Fitting a nanobody to citrate lyase acyl carrier protein

The nanobody covers a patch of strands, neighbouring loops and one helix residue on bacterial citrate lyase acyl carrier protein. All structures and binding effects here are computed, not measured.

Target: MNIKKQAISGTLLSNDCLVAIEPGDGDIEIQIESIVKDAFGDQIEKAIREKLSEMNIVSCRVKIEDKGALDCTIKARVEVAVNRSYE

Starting nanobody: DVQLVESGGGLVQPGGSLRLSCAASGRSISNDIMGWFRQAPGKAREFVVAIESDGITHDAVSLEGRFTISRDNAKNTVYLQINSLRPEDTAVYYCASVRAVFGSARSEFTFKEYWGQGTLVTVSS

In silico complex, binder last:
Amino acid sequence: MNIKKQAISGTLLSNDCLVAIEPGDGDIEIQIESIVKDAFGDQIEKAIREKLSEMNIVSCRVKIEDKGALDCTIKARVEVAVNRSYE
Amino acid sequence: DVQLVESGGGLVQPGGSLRLSCAASGRSISNDIMGWFRQAPGKAREFVVAIESDGITHDAVSLEGRFTISRDNAKNTVYLQINSLRPEDTAVYYCASVRAVFGSARSEFTFKEYWGQGTLVTVSS
Repeated sequence: MNIKKQAISGTLLSNDCLVAIEPGDGDIEIQIESIVKDAFGDQIEKAIREKLSEMNIVSCRVKIEDKGALDCTIKARVEVAVNRSYE
Repeated sequence: DVQLVESGGGLVQPGGSLRLSCAASGRSISNDIMGWFRQAPGKAREFVVAIESDGITHDAVSLEGRFTISRDNAKNTVYLQINSLRPEDTAVYYCASVRAVFGSARSEFTFKEYWGQGTLVTVSS
């Protein structure tokens, strides 16, 4: 499945995140802003890449603005954004 | 680039209901995440409820489902229905909008937040 359009998911709530996704150029590009980026940036990227792999996405651009979301929350917001991007 | 104006606040009795409106102008909010926050005197601003572009909603668990958000994209307006009002619901209620700005292939995404000025809800007998 390929990302067909731009989509966004999430909330402004503490312990949640905002995720935006759009079509990529043949690879996966992830931009992370997080209040815990220094300590958990690699875990956030890992969670995003794991969910994208699970959904068979090989090309997209993702932006996340994280306010301390759990990995399961991040994965849920990514999945919703991907599903919205299919149309 | 969007202006948000809340209305519908006022004095209500405990146990009553109230519907707040958030009228948006300057841009369509149909693709935005919309939300309501509130701030009681002397307290930090608190998340109440949000609605995503496709109608999925998120609400604060501590508010026990008494707060319901809805959107009417044709009117460019978001509503907050407050039921079973309690004195602790007294606060200024703020509408908020979040959108992603998608630039050229090499430009950075960003999230833009827009906030209204608030409408006061007072709950007292």

Numbering runs sequentially along each chain, without an antibody scheme. The binder's CDR3 lies across target strand residues including I8, L18, A20 and K63, its framework meets target loop residues L12 and L13, and its CDR2 faces target R84 on the helix. Every swap is in the binder, and each mutant is built on and compared with the baseline, the best design so far.

CDR2's E52 forms a salt bridge with target R84 and a hydrogen bond to the G10 backbone. CDR3's F111 rests on target I8, L18, V19, A20, K63 and E65. Does a mutant with E to S at position 52 and F to I at position 111 outperform the starting design?

Prediction: No, it underperforms badly, and no reliable pose emerges. Serine cannot keep the salt bridge, a plausible cause, but the two swaps cannot be separated here.

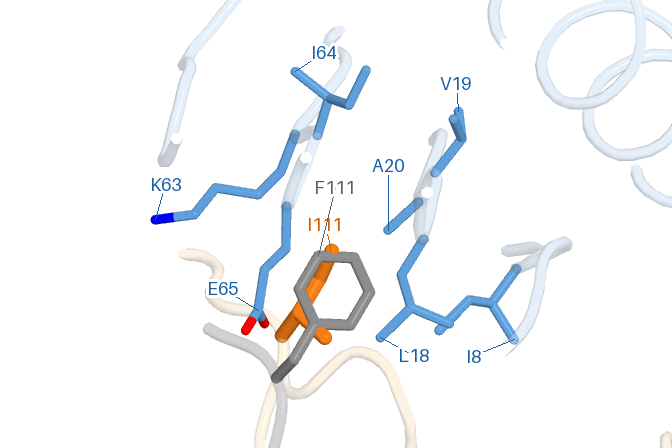
F to I at position 111 beside target I8, L18 and A20, with the old side chain gray, the new one orange and target residues blue. These views use one predicted model apiece and draw its polar contacts as dashes; the text goes by what most predictions agree on, which may be fewer bonds.

CDR2's S53 has no steady partner. In CDR3, F102 touches target Q6, A20 and E22, while F109 covers A20, E22 and R61 through K63. How would the binder fare with S to R at position 53, F to T at position 102 and F to L at position 109?

Prediction: Likely better, and this becomes the baseline. R53 lies against target R84 and hydrogen-bonds to its backbone, despite positive charge from K5 and R84. T102 hydrogen-bonds to target Q6 and E22, and L109 keeps the old contacts while adding Q6. Threonine may suit those polar partners better than a ring, though no swap earns the credit alone.

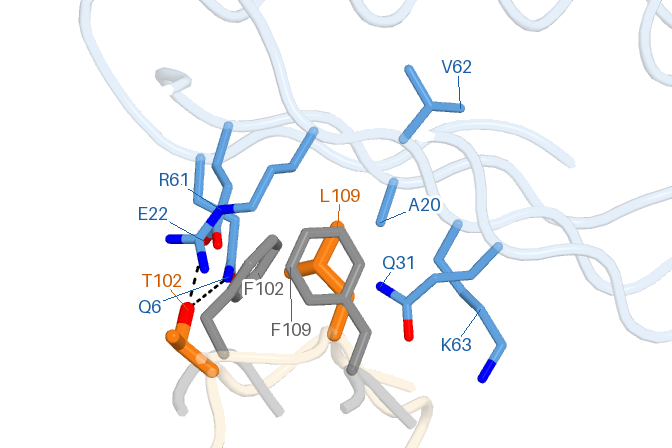
F to L at position 109 and F to T at position 102, near target Q6, A20, E22 and K63.

The binder's F111 still sits on the strands around target I8, L18 and A20. Would F to I at position 111, by itself, be a step backward?

Prediction: No, a step forward, and it is kept. Isoleucine holds the same partners except target V19, so a compact branched side chain may fit better. Elsewhere, binder R53 gains a salt bridge to target E87, and L109 adds target I21 but loses its backbone hydrogen bond to K63. Suspicion for the earlier collapse shifts toward serine at 52, although the background differs.

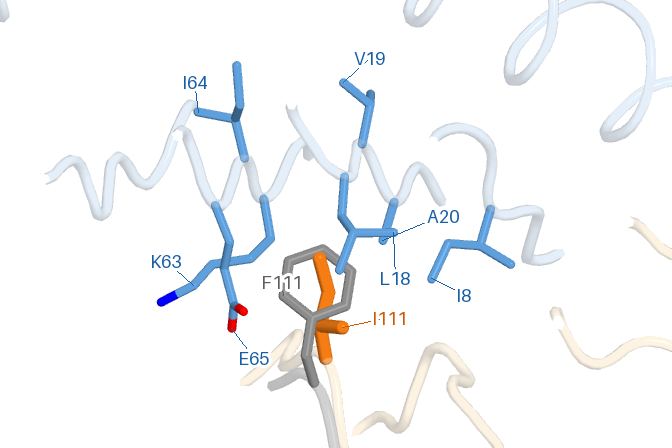
F to I at position 111 among target I8, L18, A20, K63 and E65.

The binder's L109 nestles against target A20 through E22 and R61 through K63. Should L to Q at position 109 be a priority when choosing binders to make?

Prediction: No, computed binding falls sharply, leaving no trustworthy pose. Glutamine is similar in size but polar, which suggests that this site needs a hydrophobic group against target A20 and the carbon stems of its charged neighbours.

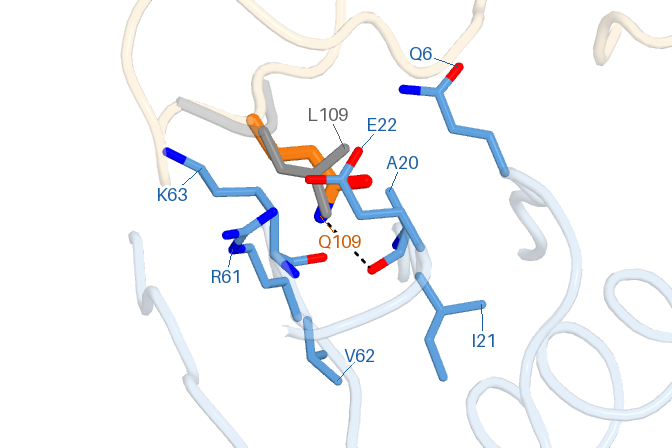
L to Q at position 109 near target A20, E22, R61 and K63.

CDR3's E108 only grazes target Q31. With E to P at position 108, does the binder become less sticky?

Prediction: No, about equally sticky, so the baseline stands. Proline settles against target Q31, and target E22 trades its hydrogen bond with binder T102 for one with the G103 backbone. These shifts may cancel out.

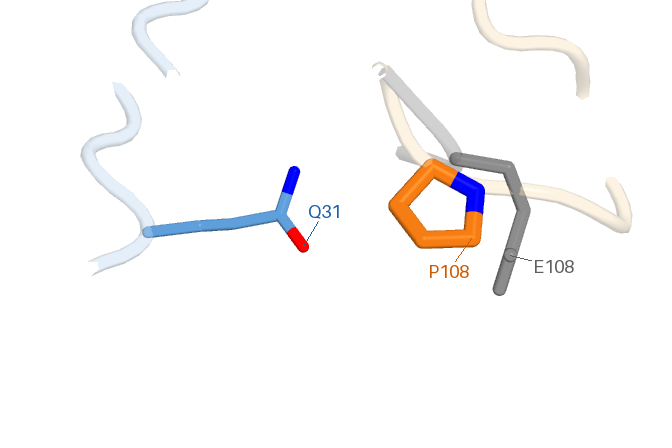
E to P at position 108 beside target Q31.

The binder's I111 contacts target I8, L18, A20, K63 and E65. Is I to L at position 111 a neutral swap?

Prediction: No, it is detrimental, and isoleucine stays. Leucine reaches the same residues, so the contacts do not explain the loss. Isoleucine branches closer to the backbone, which may give a better local shape.

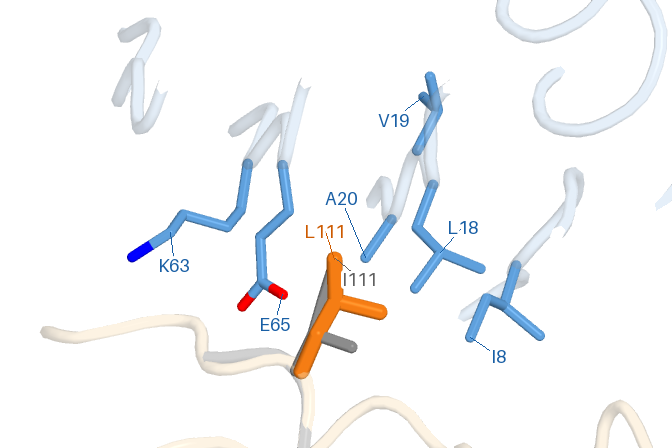
I to L at position 111 among target I8, L18, A20 and K63.

The binder's R53 engages target R84 and E87, CDR3's R106 brushes target E22 and R61, and L109 occupies the site around target A20. Does combining R to W at position 53, R to G at position 106 and L to F at position 109 outperform the baseline?

Prediction: No, it underperforms. W53 still leans on target R84 but loses the backbone hydrogen bond and the E87 salt bridge. G106 makes a backbone hydrogen bond to target R61, and F109 adds Q6 but drops a backbone bond to Q31. The lost polar links may outweigh the gains, with no single swap clearly responsible.

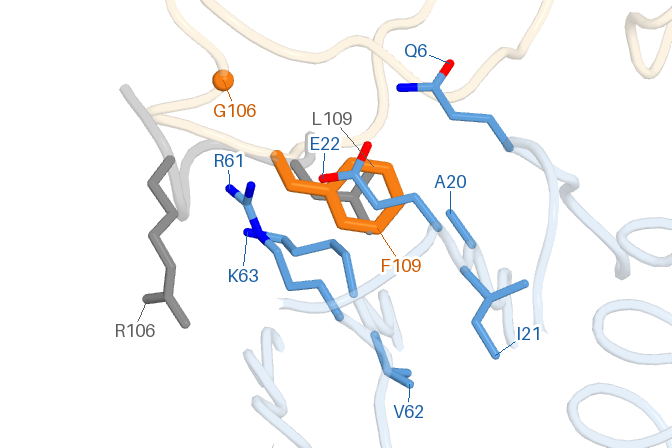
L to F at position 109 and R to G at position 106, near target A20, E22 and R61.

The binder's E108 remains at the fringe, just reaching target Q31. How would it fare with E to Q at position 108?

Prediction: Likely on par with the baseline, which is retained. Glutamine touches target Q31 just as lightly. Together with the proline result, this suggests that the charge here matters little.

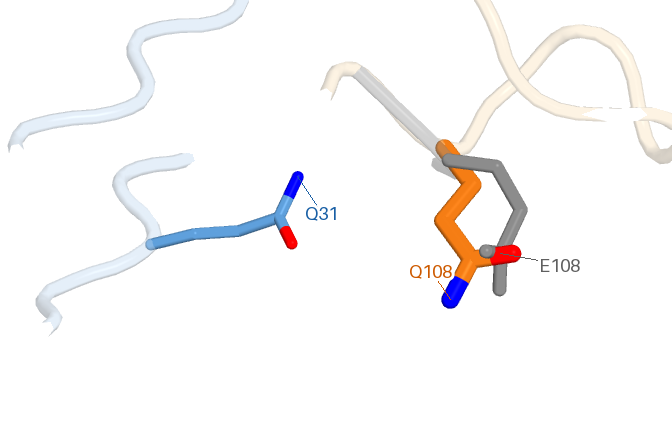
E to Q at position 108 beside target Q31.

CDR3's R99 makes only glancing contact with target I8. Would R to D at position 99 be a step backward?

Prediction: Yes, modelled binding worsens. Aspartate also skims target I8, so direct contacts offer no explanation. Reversing the charge might disturb the loop's shape.

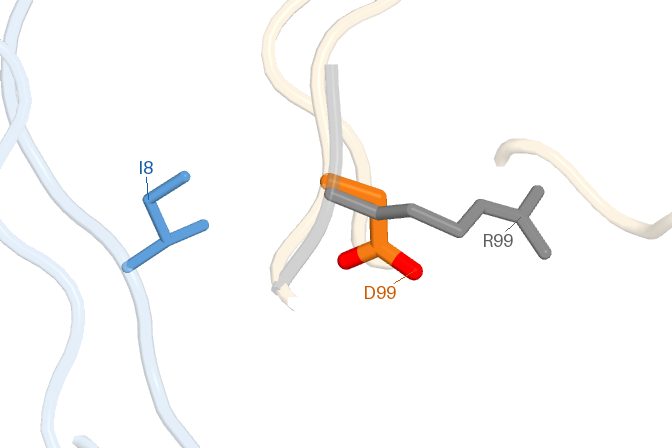
R to D at position 99 beside target I8.

CDR1's I33 presses on target I8 and S9, while R106 hardly reaches target E22 and R61. Do I to V at position 33 and R to I at position 106 together deserve priority?

Prediction: No, expected binding falls. The shorter V33 only brushes target I8, G10 and L18, and I106 has no steady partner. Looser packing at 33 is a plausible reason, though both mutants lacking R106 also fare worse.

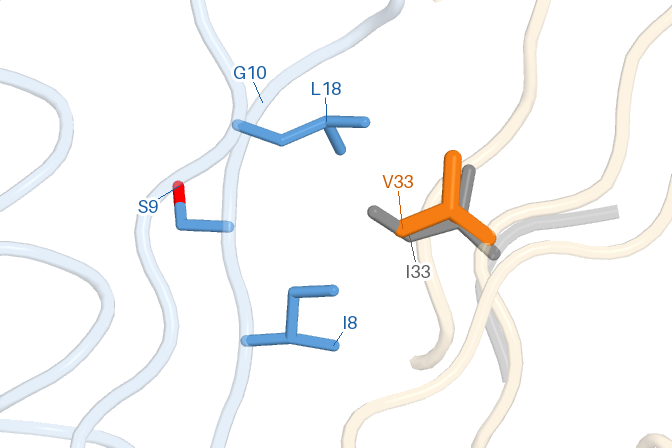
I to V at position 33 near target I8, S9, G10 and L18.

CDR1's S28 has no steady target contact, and E52 lies against target R84 in a salt bridge. With S to T at position 28 and E to D at position 52, does the binder become less sticky?

Prediction: No, it becomes stickier, and both swaps carry forward. T28 remains out of contact, while D52 keeps the salt bridge on a shorter side chain. Framework F47 gains target L12, although a few contacts fade, including binder R53's hydrogen bond to the R84 backbone. The shorter acid may seat the binder better, but it is not tested alone.

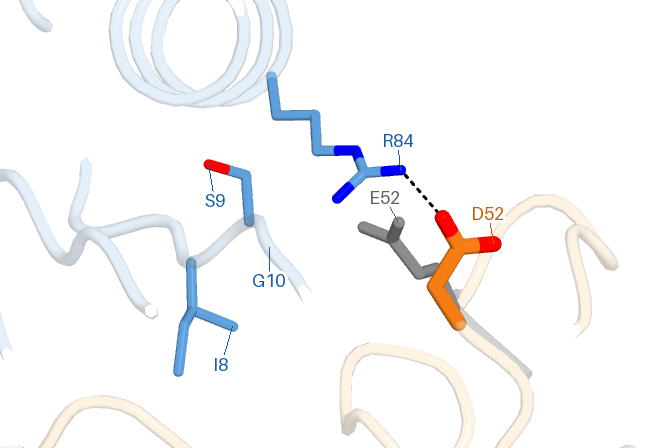
E to D at position 52 near target G10 and R84.

CDR2's D54 also forms a salt bridge with target R84, and L109 covers target A20 through E22, V62 and K63. Is pairing D to Y at position 54 with L to T at position 109 neutral?

Prediction: No, it is strongly detrimental, with no dependable pose. Tyrosine removes a negative charge, and threonine puts a smaller, more polar group in leucine's place. Either could be responsible.

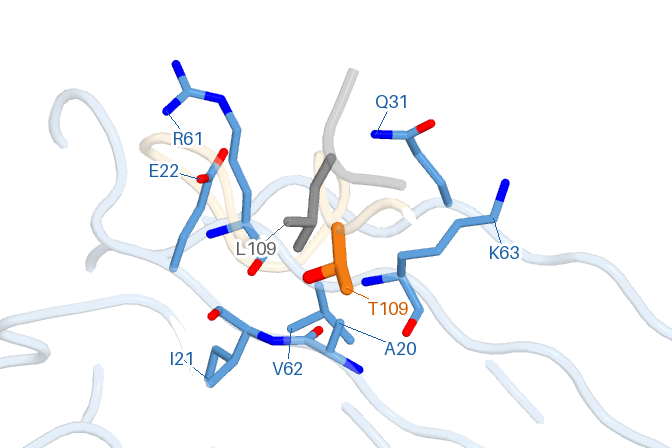
L to T at position 109, overlaid on the baseline's pose near target A20, E22, R61 and K63.

CDR3's T110 has no lasting contact with the target. Does the mutant with T to E at position 110 outperform the baseline?

Prediction: Yes, it outperforms and becomes the new baseline. Glutamate finds no steady partner either, so the contacts leave this gain unexplained. Longer-range electrostatics or loop shape might contribute.

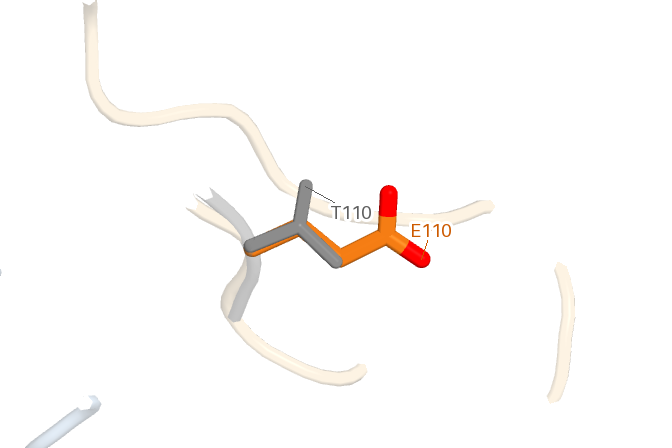
T to E at position 110, with no target residue near enough to draw.

The binder's R53 rests on target R84 near K5, and CDR3's V98 lightly touches target I8, L12 and L18. How would it fare with R to I at position 53 and V to L at position 98?

Prediction: Likely far worse. I53 still touches target R84 and L98 packs against L12 and L18, but binder F47 loses target L12 and H58 loses L13. The larger leucine may displace that target loop, or losing arginine may shift CDR2.

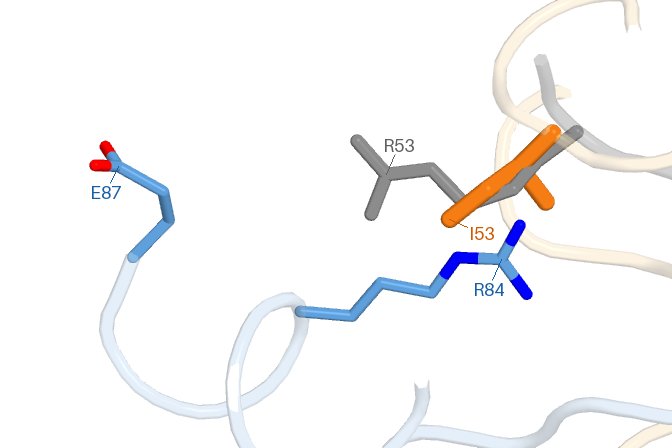
R to I at position 53 near target R84 and E87.

The binder's D52 and R53 both meet target R84, while L109 lies over target A20 and its neighbours. Would D to Q at position 52, R to Y at position 53 and L to I at position 109 be a step backward?

Prediction: Yes, modelled binding worsens greatly. Q52 hydrogen-bonds to the target G10 backbone but forfeits the salt bridge. Y53 leans on target R84, and I109 keeps leucine's partners. Binder F47 and H58 again lose target L12 and L13, respectively. The missing acid is a reasonable suspect, though not isolated.

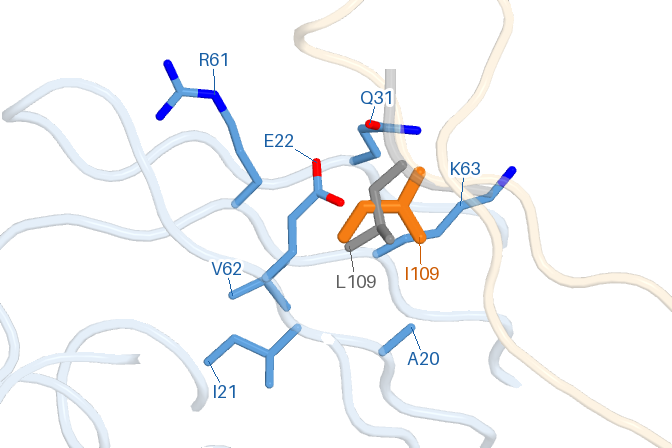
L to I at position 109 near target A20, E22, R61 and K63.

CDR2's D59 just reaches target L13, while L109 and I111 flank target A20 and K63. Should D to E at position 59, L to I at position 109 and I to M at position 111 be prioritized together?

Prediction: No, computed binding drops steeply. E59 loses touch, I109 adds backbone hydrogen bonds to target Q31 and K63, and M111 adds V19, while binder T102 loses its bond to target Q6. The contacts do not readily explain so large a fall; side-chain shape may matter more than reach.

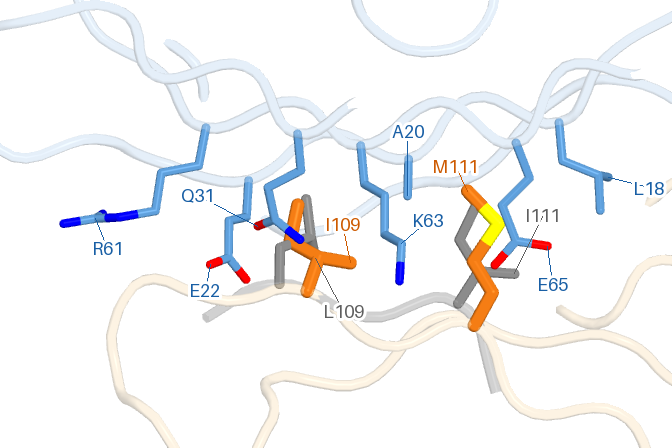
L to I at position 109 and I to M at position 111, near target L18, A20 and K63.

The best design overall is the mutant that adds E110, predicted to bind far better than the start and with a confidently modelled interface. It also carries T28, D52, R53, T102, L109 and I111.

Final nanobody: DVQLVESGGGLVQPGGSLRLSCAASGRTISNDIMGWFRQAPGKAREFVVAIDRDGITHDAVSLEGRFTISRDNAKNTVYLQINSLRPEDTAVYYCASVRAVTGSARSELEIKEYWGQGTLVTVSS

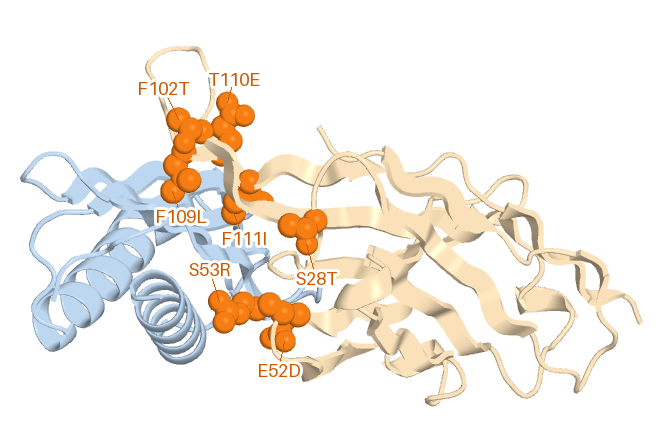
The whole final complex, with the target pale blue, the binder pale orange and side chains that differ from the start as orange spheres.

The predictions favor hydrophobic side chains of particular shape on the target's strands: leucine at binder position 109, and isoleucine over leucine or phenylalanine at 111. They also favor acids at 52 and 54 facing target R84, with arginine at 53, and threonine at 102 for target Q6 and E22, although these preferences come from combined swaps. Binder I33 on target I8, and F37, F47 and H58 along the L12–L13 loop, complete the interface. Position 108 tolerates proline or glutamine, and glutamate at 110 is expected to help without direct contact. The predictions argue against glutamine at 109, aspartate at 99, and combinations that remove an acid from target R84 or loosen the hold on L12 and L13.